Biochemist: The target is thioredoxin: MMVNEIKNSQQFEQQVLNSANPVFVDFWAECCGPCRSVSPVVEELSTEYDGKVDFVKINVDENGELAQKYSVFSIPTITIFKNGEVVSQKVGASTKESFKTMIDSALS

The starting antibody Fv is: VH: QVQLVQSGAEVRKPGASTKVSCKASGYTFTGAYYHWVRQAPGQGLEWMGIINPYNGVTTYAQKLQGRVTMTRDTSTSTVYMELSSLRSEDTAVYYCARGLTEGREDAYILGYWGQGTLVTVSS VL: QSVLTQPSSVSGTPGQRVTISCSGSSSNILFQDVNWYQQLPGTAPKLLIYGDNKPSSGVPDRFSGSKSGTSASLAISGLQSEDEADYYCAAYDALLRGLVFGGGTKLTVL

This is the structural model for those sequences.
Amino acid sequence: MMVNEIKNSQQFEQQVLNSANPVFVDFWAECCGPCRSVSPVVEELSTEYDGKVDFVKINVDENGELAQKYSVFSIPTITIFKNGEVVSQKVGASTKESFKTMIDSALS
Amino acid sequence: QVQLVQSGAEVRKPGASTKVSCKASGYTFTGAYYHWVRQAPGQGLEWMGIINPYNGVTTYAQKLQGRVTMTRDTSTSTVYMELSSLRSEDTAVYYCARGLTEGREDAYILGYWGQGTLVTVSS
Amino acid sequence: QSVLTQPSSVSGTPGQRVTISCSGSSSNILFQDVNWYQQLPGTAPKLLIYGDNKPSSGVPDRFSGSKSGTSASLAISGLQSEDEADYYCAAYDALLRGLVFGGGTKLTVL
């Protein structure tokens, strides 16, 4: 499983805040067209960066307090965490190449 | 047709508060996100914050945190911005604005704007 | 001072092409879409360009947007007297967690 679903604050702490790797977080929701177009791109990236970057997704309707904590109003929102801190963010859908640039910047 | 109609001009003294209203019509009120943006005389635009009218969740511009409160009343399709501890530099036209599309996409694209409300802070 | 930097003024004559620049950083323009707003004298701003280069409803083709790296540009071709206005670029900023605007550019049509 390349993209893990975060279902509560405990999983978020363990898999995102305490991760040894940078974490690519996809904030999404059901019935969101741009979210559906981004999902396969994120799956491809999770394979390409396996072992270097962890990939998770967070449903904002099921994790409202978490989405609020990180000021996620628009979906999809991509947030990269490194050492428990936000280091990059993209509001809205984007291309695979743009996401790769974000990830590579976080790894350098 | 989307319309945002704001309350009238106000004059306030330093240290007071002001509360500006923005009534929305022409669409489902809770289906889009609302912003407040202000403009001091002869100056540029300054973003103040965003509110989700469905659940009332807000985020404010960091420099205004602690002084600004945004609320809504779904029964009247109205969003509010209250700014406290007013100073002379808070004199500005205050605009409400709505995200371009209904739904949670394009929330930071300000597609529709109210007419503006002049708030004057003078001693 | 503004997070996004614009020239304070630009001028042109009818029929000419003018450009308005907008300079930002990796926390905003590099990864975030740039939007442009037009503010005619005495009126509220109106959305002109969104998604870097997409015209808002009713905006003539002579308005165009572009972005390269941390810089964006609004171009107005076939300049007309009614284009005289203030123009603002805007983007989400990931460090500030909110919208930021440029300082605005006053376009004068000579």

Structural biologist: All structures and outcomes here are computed predictions, not measurements.

Biochemist: Numbering each chain sequentially, the first trial is heavy R104Y + light Q32Y. Heavy Arg104 forms a salt bridge with target Asp61, and light Gln32 hydrogen-bonds to the target backbone at Gln89 and Val91. Is predicted binding stronger or weaker?

Structural biologist: Much weaker, with no reliable pose. Losing the salt bridge or crowding those backbone bonds could be responsible.

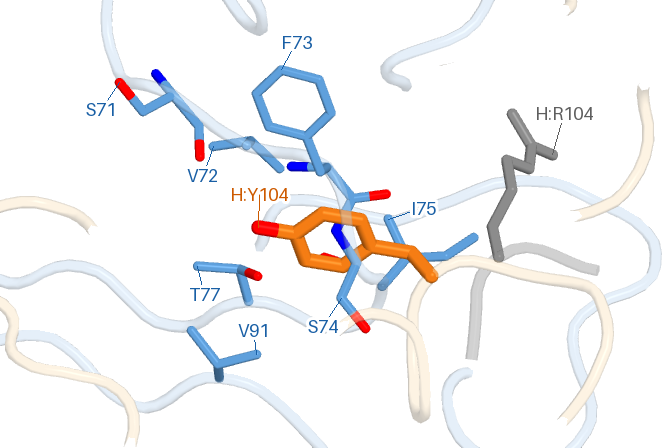
Heavy R104Y overlaid on the earlier pose, with the old side chain gray, the new orange, and target residues including Ser74 and Ile75 blue. The close-ups each come from a single predicted structure, whose polar contacts are dashed; the text counts only contacts that most of the models share.

Biochemist: In heavy V57R + heavy E105H, the original valine touches target Gln68 and Phe73, and the glutamate target Pro34. Is modelled binding preserved?

Structural biologist: Yes, essentially, so the start remains the running best. The arginine keeps the Gln68 contact but loses Phe73, while the histidine still meets Pro34.

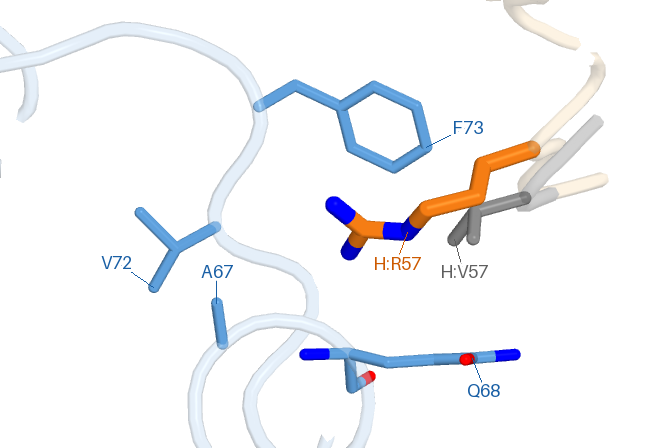
Heavy V57R beside target Gln68 and Phe73.

Biochemist: Take heavy D106Y + light F31N + light Y92K. The aspartate grazes target Ser74, the phenylalanine covers target Thr101 and Met102, and the tyrosine contacts target Gln89 and Val91. Positive, negative or null for predicted affinity?

Structural biologist: Strongly negative, most likely. No dependable pose emerges. Removing two aromatic contacts is a plausible cause, but the substitutions can't be separated.

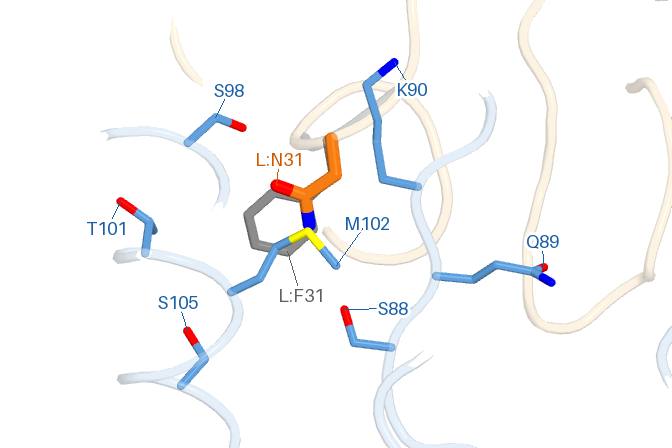
Light F31N overlaid on the earlier pose, near target Thr101 and Met102.

Biochemist: With heavy Y108H + light D33E, the old tyrosine lies against target Phe73, Ser74 and Val91, and the aspartate pairs with target Lys90. Should we expect stronger or weaker binding?

Structural biologist: Weaker, as modelled. The histidine hydrogen-bonds to Ser74 but leaves Phe73, which also loses other contacts despite gaining heavy Trp47. The glutamate loses the salt bridge, suggesting that length matters as well as charge.

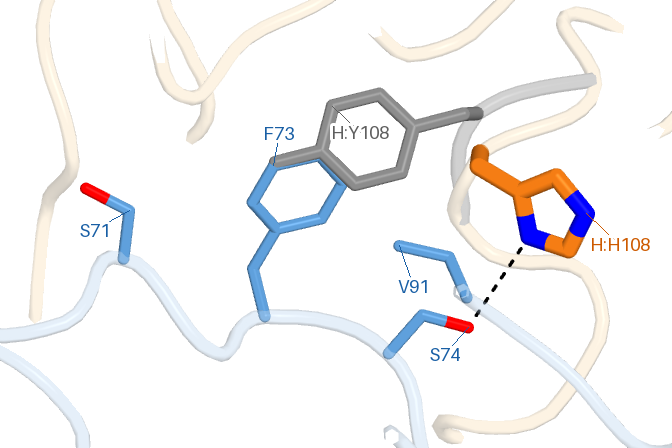
Heavy Y108H among target Phe73, Ser74 and Val91.

Biochemist: Heavy Y33H + heavy V57R + heavy T59H changes three residues touching target Phe73, with the tyrosine also bonding to its backbone. Does predicted binding hold up?

Structural biologist: It improves, making this the running best. Heavy His33 retains the tyrosine's contacts, heavy Arg57 bonds to the target Gly64 backbone, and heavy His59 bonds to target Ser71 while touching Phe73. Added polar contacts around that ring may help, though no substitution earns the credit alone.

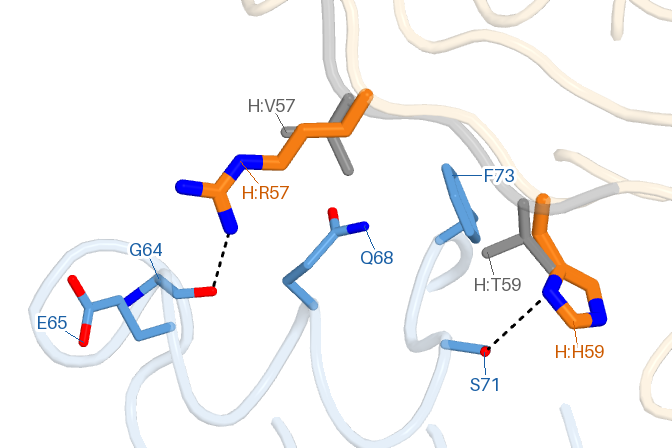
Heavy V57R + heavy T59H with target Gly64, Gln68, Ser71 and Phe73.

Biochemist: Heavy R104F + heavy E105N replaces the arginine paired with target Asp61 and the glutamate against target Pro34. How does it rate for computed affinity?

Structural biologist: Very negative, most likely. Heavy Phe104 keeps the backbone bonds to target Ser74 and Ile75, and the asparagine still touches Pro34. The missing salt bridge is my main suspect, though neighbouring contacts also disappear.

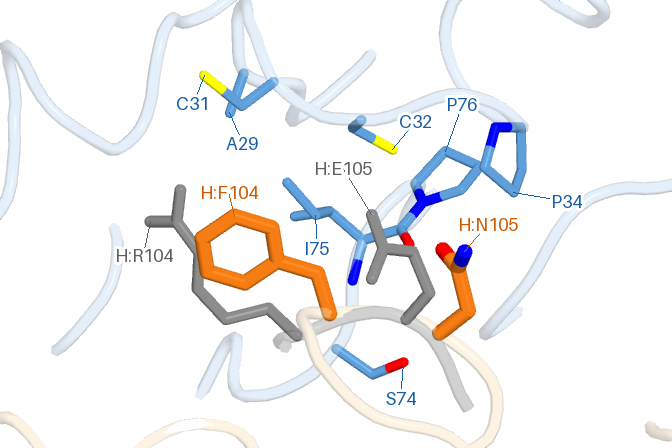
Heavy R104F + heavy E105N near target Pro34, Ser74 and Ile75.

Biochemist: Heavy N52M replaces an asparagine resting on target Phe73. Stronger or weaker in the prediction?

Structural biologist: Neither; about equal, so it isn't kept. Methionine also rests on Phe73. Heavy Arg57 trades the backbone of target Gly64 for that of Val72, heavy Asp106 gains a bond to target Ser74, and heavy His59 loses its bond to target Ser71. These shifts may cancel.

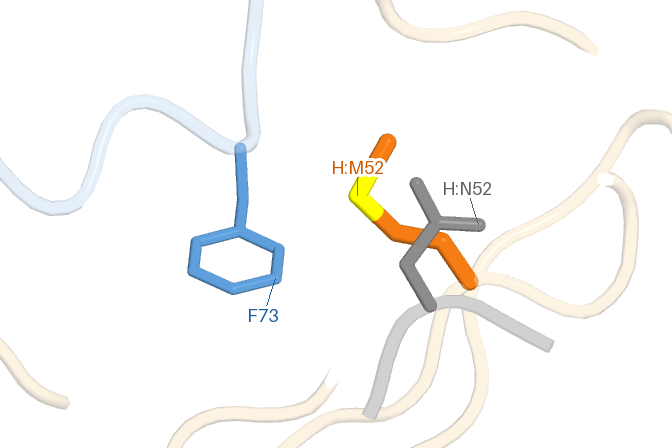
Heavy N52M beside target Phe73.

Biochemist: Light L30R changes a leucine with no consistent target contact. Is binding expected to survive?

Structural biologist: Yes, essentially unchanged in the prediction, and the running best stands. The arginine only brushes target Thr101, probably too peripheral a contact to matter.

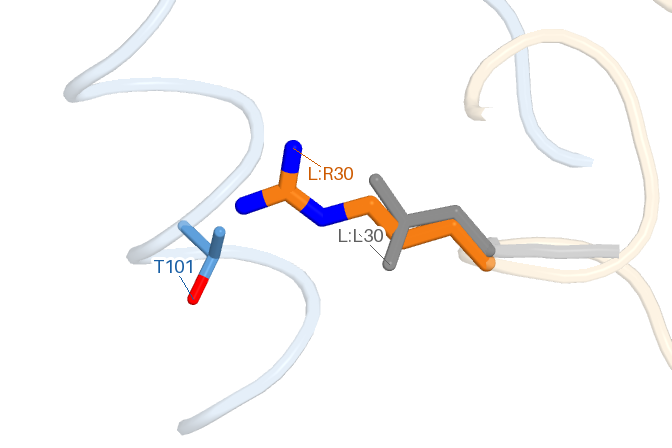
Light L30R near target Thr101.

Biochemist: Heavy E105K + light D33E alters the glutamate on target Pro34 and the aspartate paired with target Lys90. Is the predicted effect positive, negative or null?

Structural biologist: Sharply negative, most likely. The lysine still meets Pro34, but light Glu33 again fails to form the salt bridge. That loss may explain it, and the charge reversal at heavy 105 could contribute.

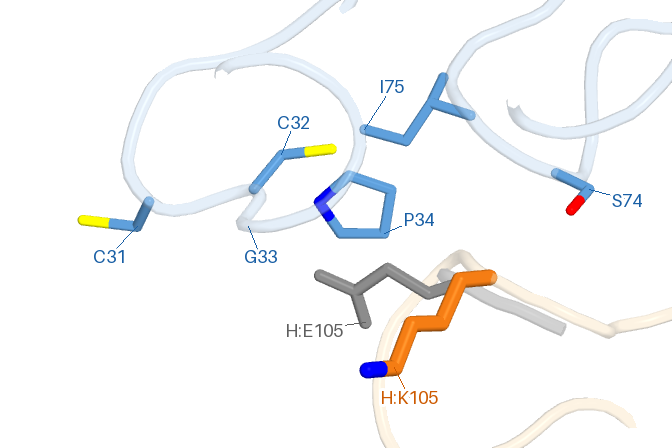
Heavy E105K near target Cys32, Gly33 and Pro34.

Biochemist: For heavy E105L + heavy A107F, the glutamate touches target Pro34, while the alanine sits against target Ser74 and bonds to it through its backbone. Which way does modelled binding go?

Structural biologist: Far weaker, without a trustworthy pose. Phenylalanine may be too bulky for the alanine's place, but there are no contacts to confirm that.

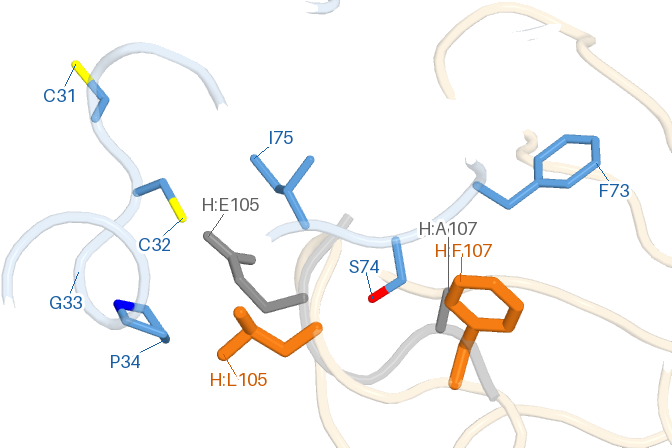
Heavy E105L + heavy A107F with target Pro34 and Ser74.

Biochemist: In heavy I50F + light Y92T, the isoleucine touches target Phe73, and the tyrosine bonds to target Gln89 and lies across it and Val91. Is predicted binding preserved?

Structural biologist: No, it's greatly reduced. Threonine scarcely reaches Val91. Heavy Phe50 meets Phe73, but heavy His33 and heavy Asn52 lose hold of it, perhaps displaced by the larger ring.

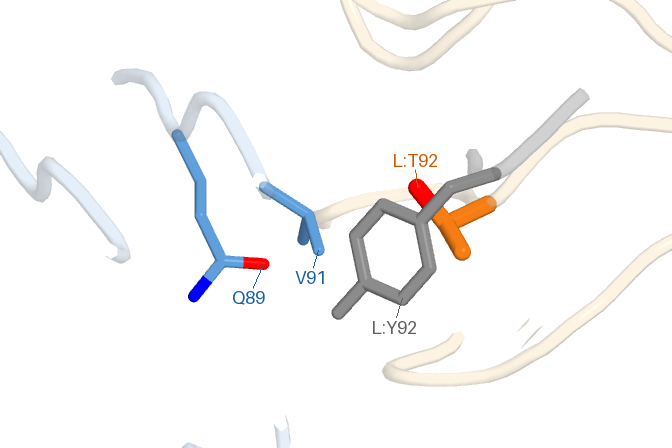
Light Y92T beside target Gln89 and Val91.

Biochemist: In light L30R + light Q32N, the leucine has no steady partner, while the glutamine touches target Lys90 and bonds to the backbone on either side. What's the call for predicted affinity?

Structural biologist: Positive, most likely, and both enter the running best. Asparagine keeps those contacts, light Arg30 grazes target Ser105, and light Arg97 gains target Tyr70. Since light L30R alone is neutral, the shorter amide probably helps, alone or with the arginine, though the contacts don't clearly show why.

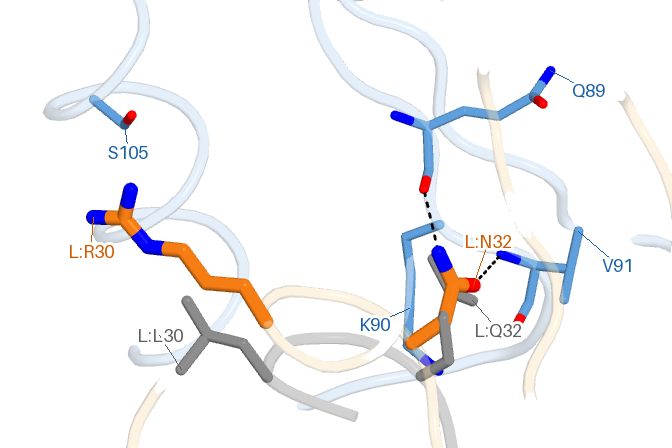
Light L30R + light Q32N with target Gln89, Lys90, Val91 and Ser105.

Biochemist: Heavy N52E changes the asparagine against target Phe73. Is computed binding stronger or weaker?

Structural biologist: Stronger, so it joins the running best. Glutamate keeps that contact, heavy Arg57 gains target Phe73 and the Val72 backbone, and heavy Asp106 bonds to target Ser74. Methionine brings those gains too, without benefit. Here the bond from heavy His59 to target Ser71 survives, which may be part of the difference.

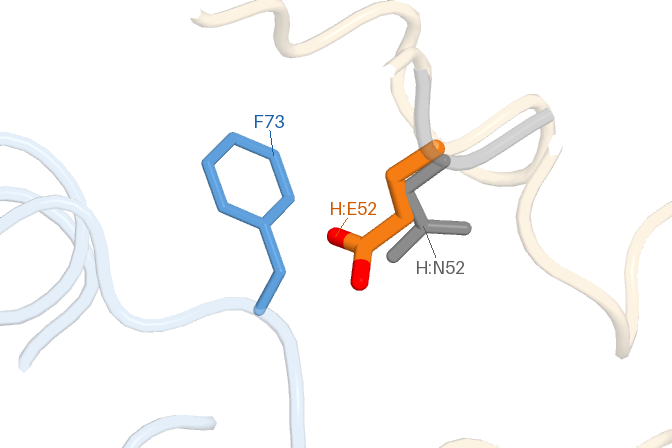
Heavy N52E beside target Phe73.

Biochemist: Consider heavy I50T + heavy R57K + light Y92F. The isoleucine touches target Phe73, the arginine bonds to target Gln68 and Val72, and the tyrosine to target Gln89. Is binding retained in the prediction?

Structural biologist: No, it falls steeply. Threonine loses steady contact, lysine makes only glancing ones, and phenylalanine keeps the tyrosine's packing without its hydrogen bond. Any of these losses could matter.

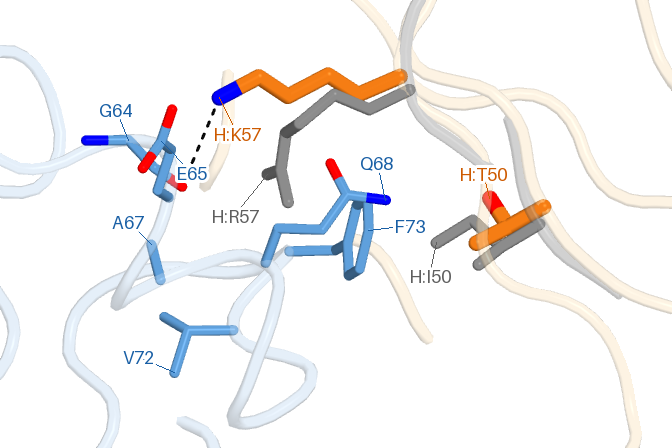
Heavy I50T + heavy R57K near target Gln68, Val72 and Phe73.

Biochemist: Heavy R57I + light F31A replaces that same arginine and the phenylalanine against target Ser88, Thr101 and Met102. Positive, negative or null for expected affinity?

Structural biologist: Heavily negative, most likely. Isoleucine touches target Gln68 and Phe73 without the hydrogen bonds, and alanine no longer reaches the phenylalanine's patch. Both changes plausibly cost something.

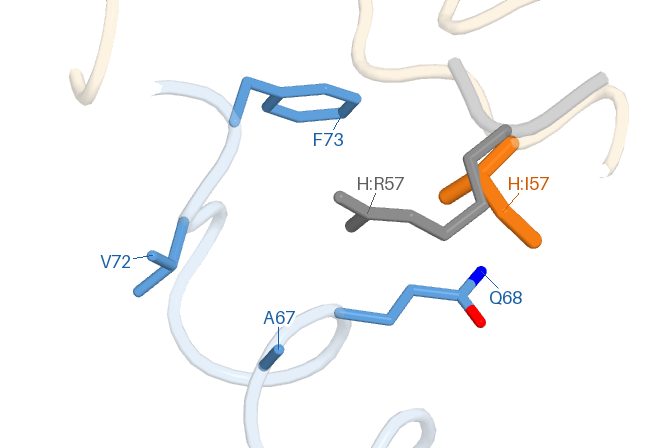
Heavy R57I near target Gln68, Val72 and Phe73.

Biochemist: Which design is best overall?

Structural biologist: The one carrying heavy Y33H + N52E + V57R + T59H and light L30R + Q32N, predicted to bind far better than the start: VH: QVQLVQSGAEVRKPGASTKVSCKASGYTFTGAHYHWVRQAPGQGLEWMGIIEPYNGRTHYAQKLQGRVTMTRDTSTSTVYMELSSLRSEDTAVYYCARGLTEGREDAYILGYWGQGTLVTVSS VL: QSVLTQPSSVSGTPGQRVTISCSGSSSNIRFNDVNWYQQLPGTAPKLLIYGDNKPSSGVPDRFSGSKSGTSASLAISGLQSEDEADYYCAAYDALLRGLVFGGGTKLTVL

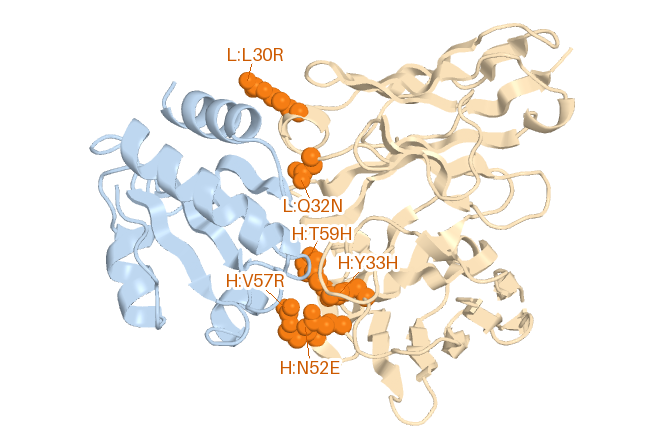
The final complex, with thioredoxin pale blue, the binder pale orange and side chains that differ from the start as orange spheres.

Biochemist: What does this target want from a binder?

Structural biologist: The predictions favor surrounding target Phe73 with the nonpolar surfaces of heavy Ile50 and Tyr108, alongside heavy Glu52 and the hydrogen-bonding heavy His33, Arg57 and His59. They favor two salt bridges, heavy Arg104 to target Asp61 and light Asp33 to target Lys90. On the light chain, they also prefer the short amide of Asn32 and the ring and hydroxyl of Tyr92 along the target strand from Gln89 to Val91, with aromatic light Phe31 against target Thr101 and Met102.

They argue against removing those charges or rings, lengthening light Asp33, or adding bulk at heavy 50 or 107. Those warnings come from combined substitutions, so each one alone remains an inference.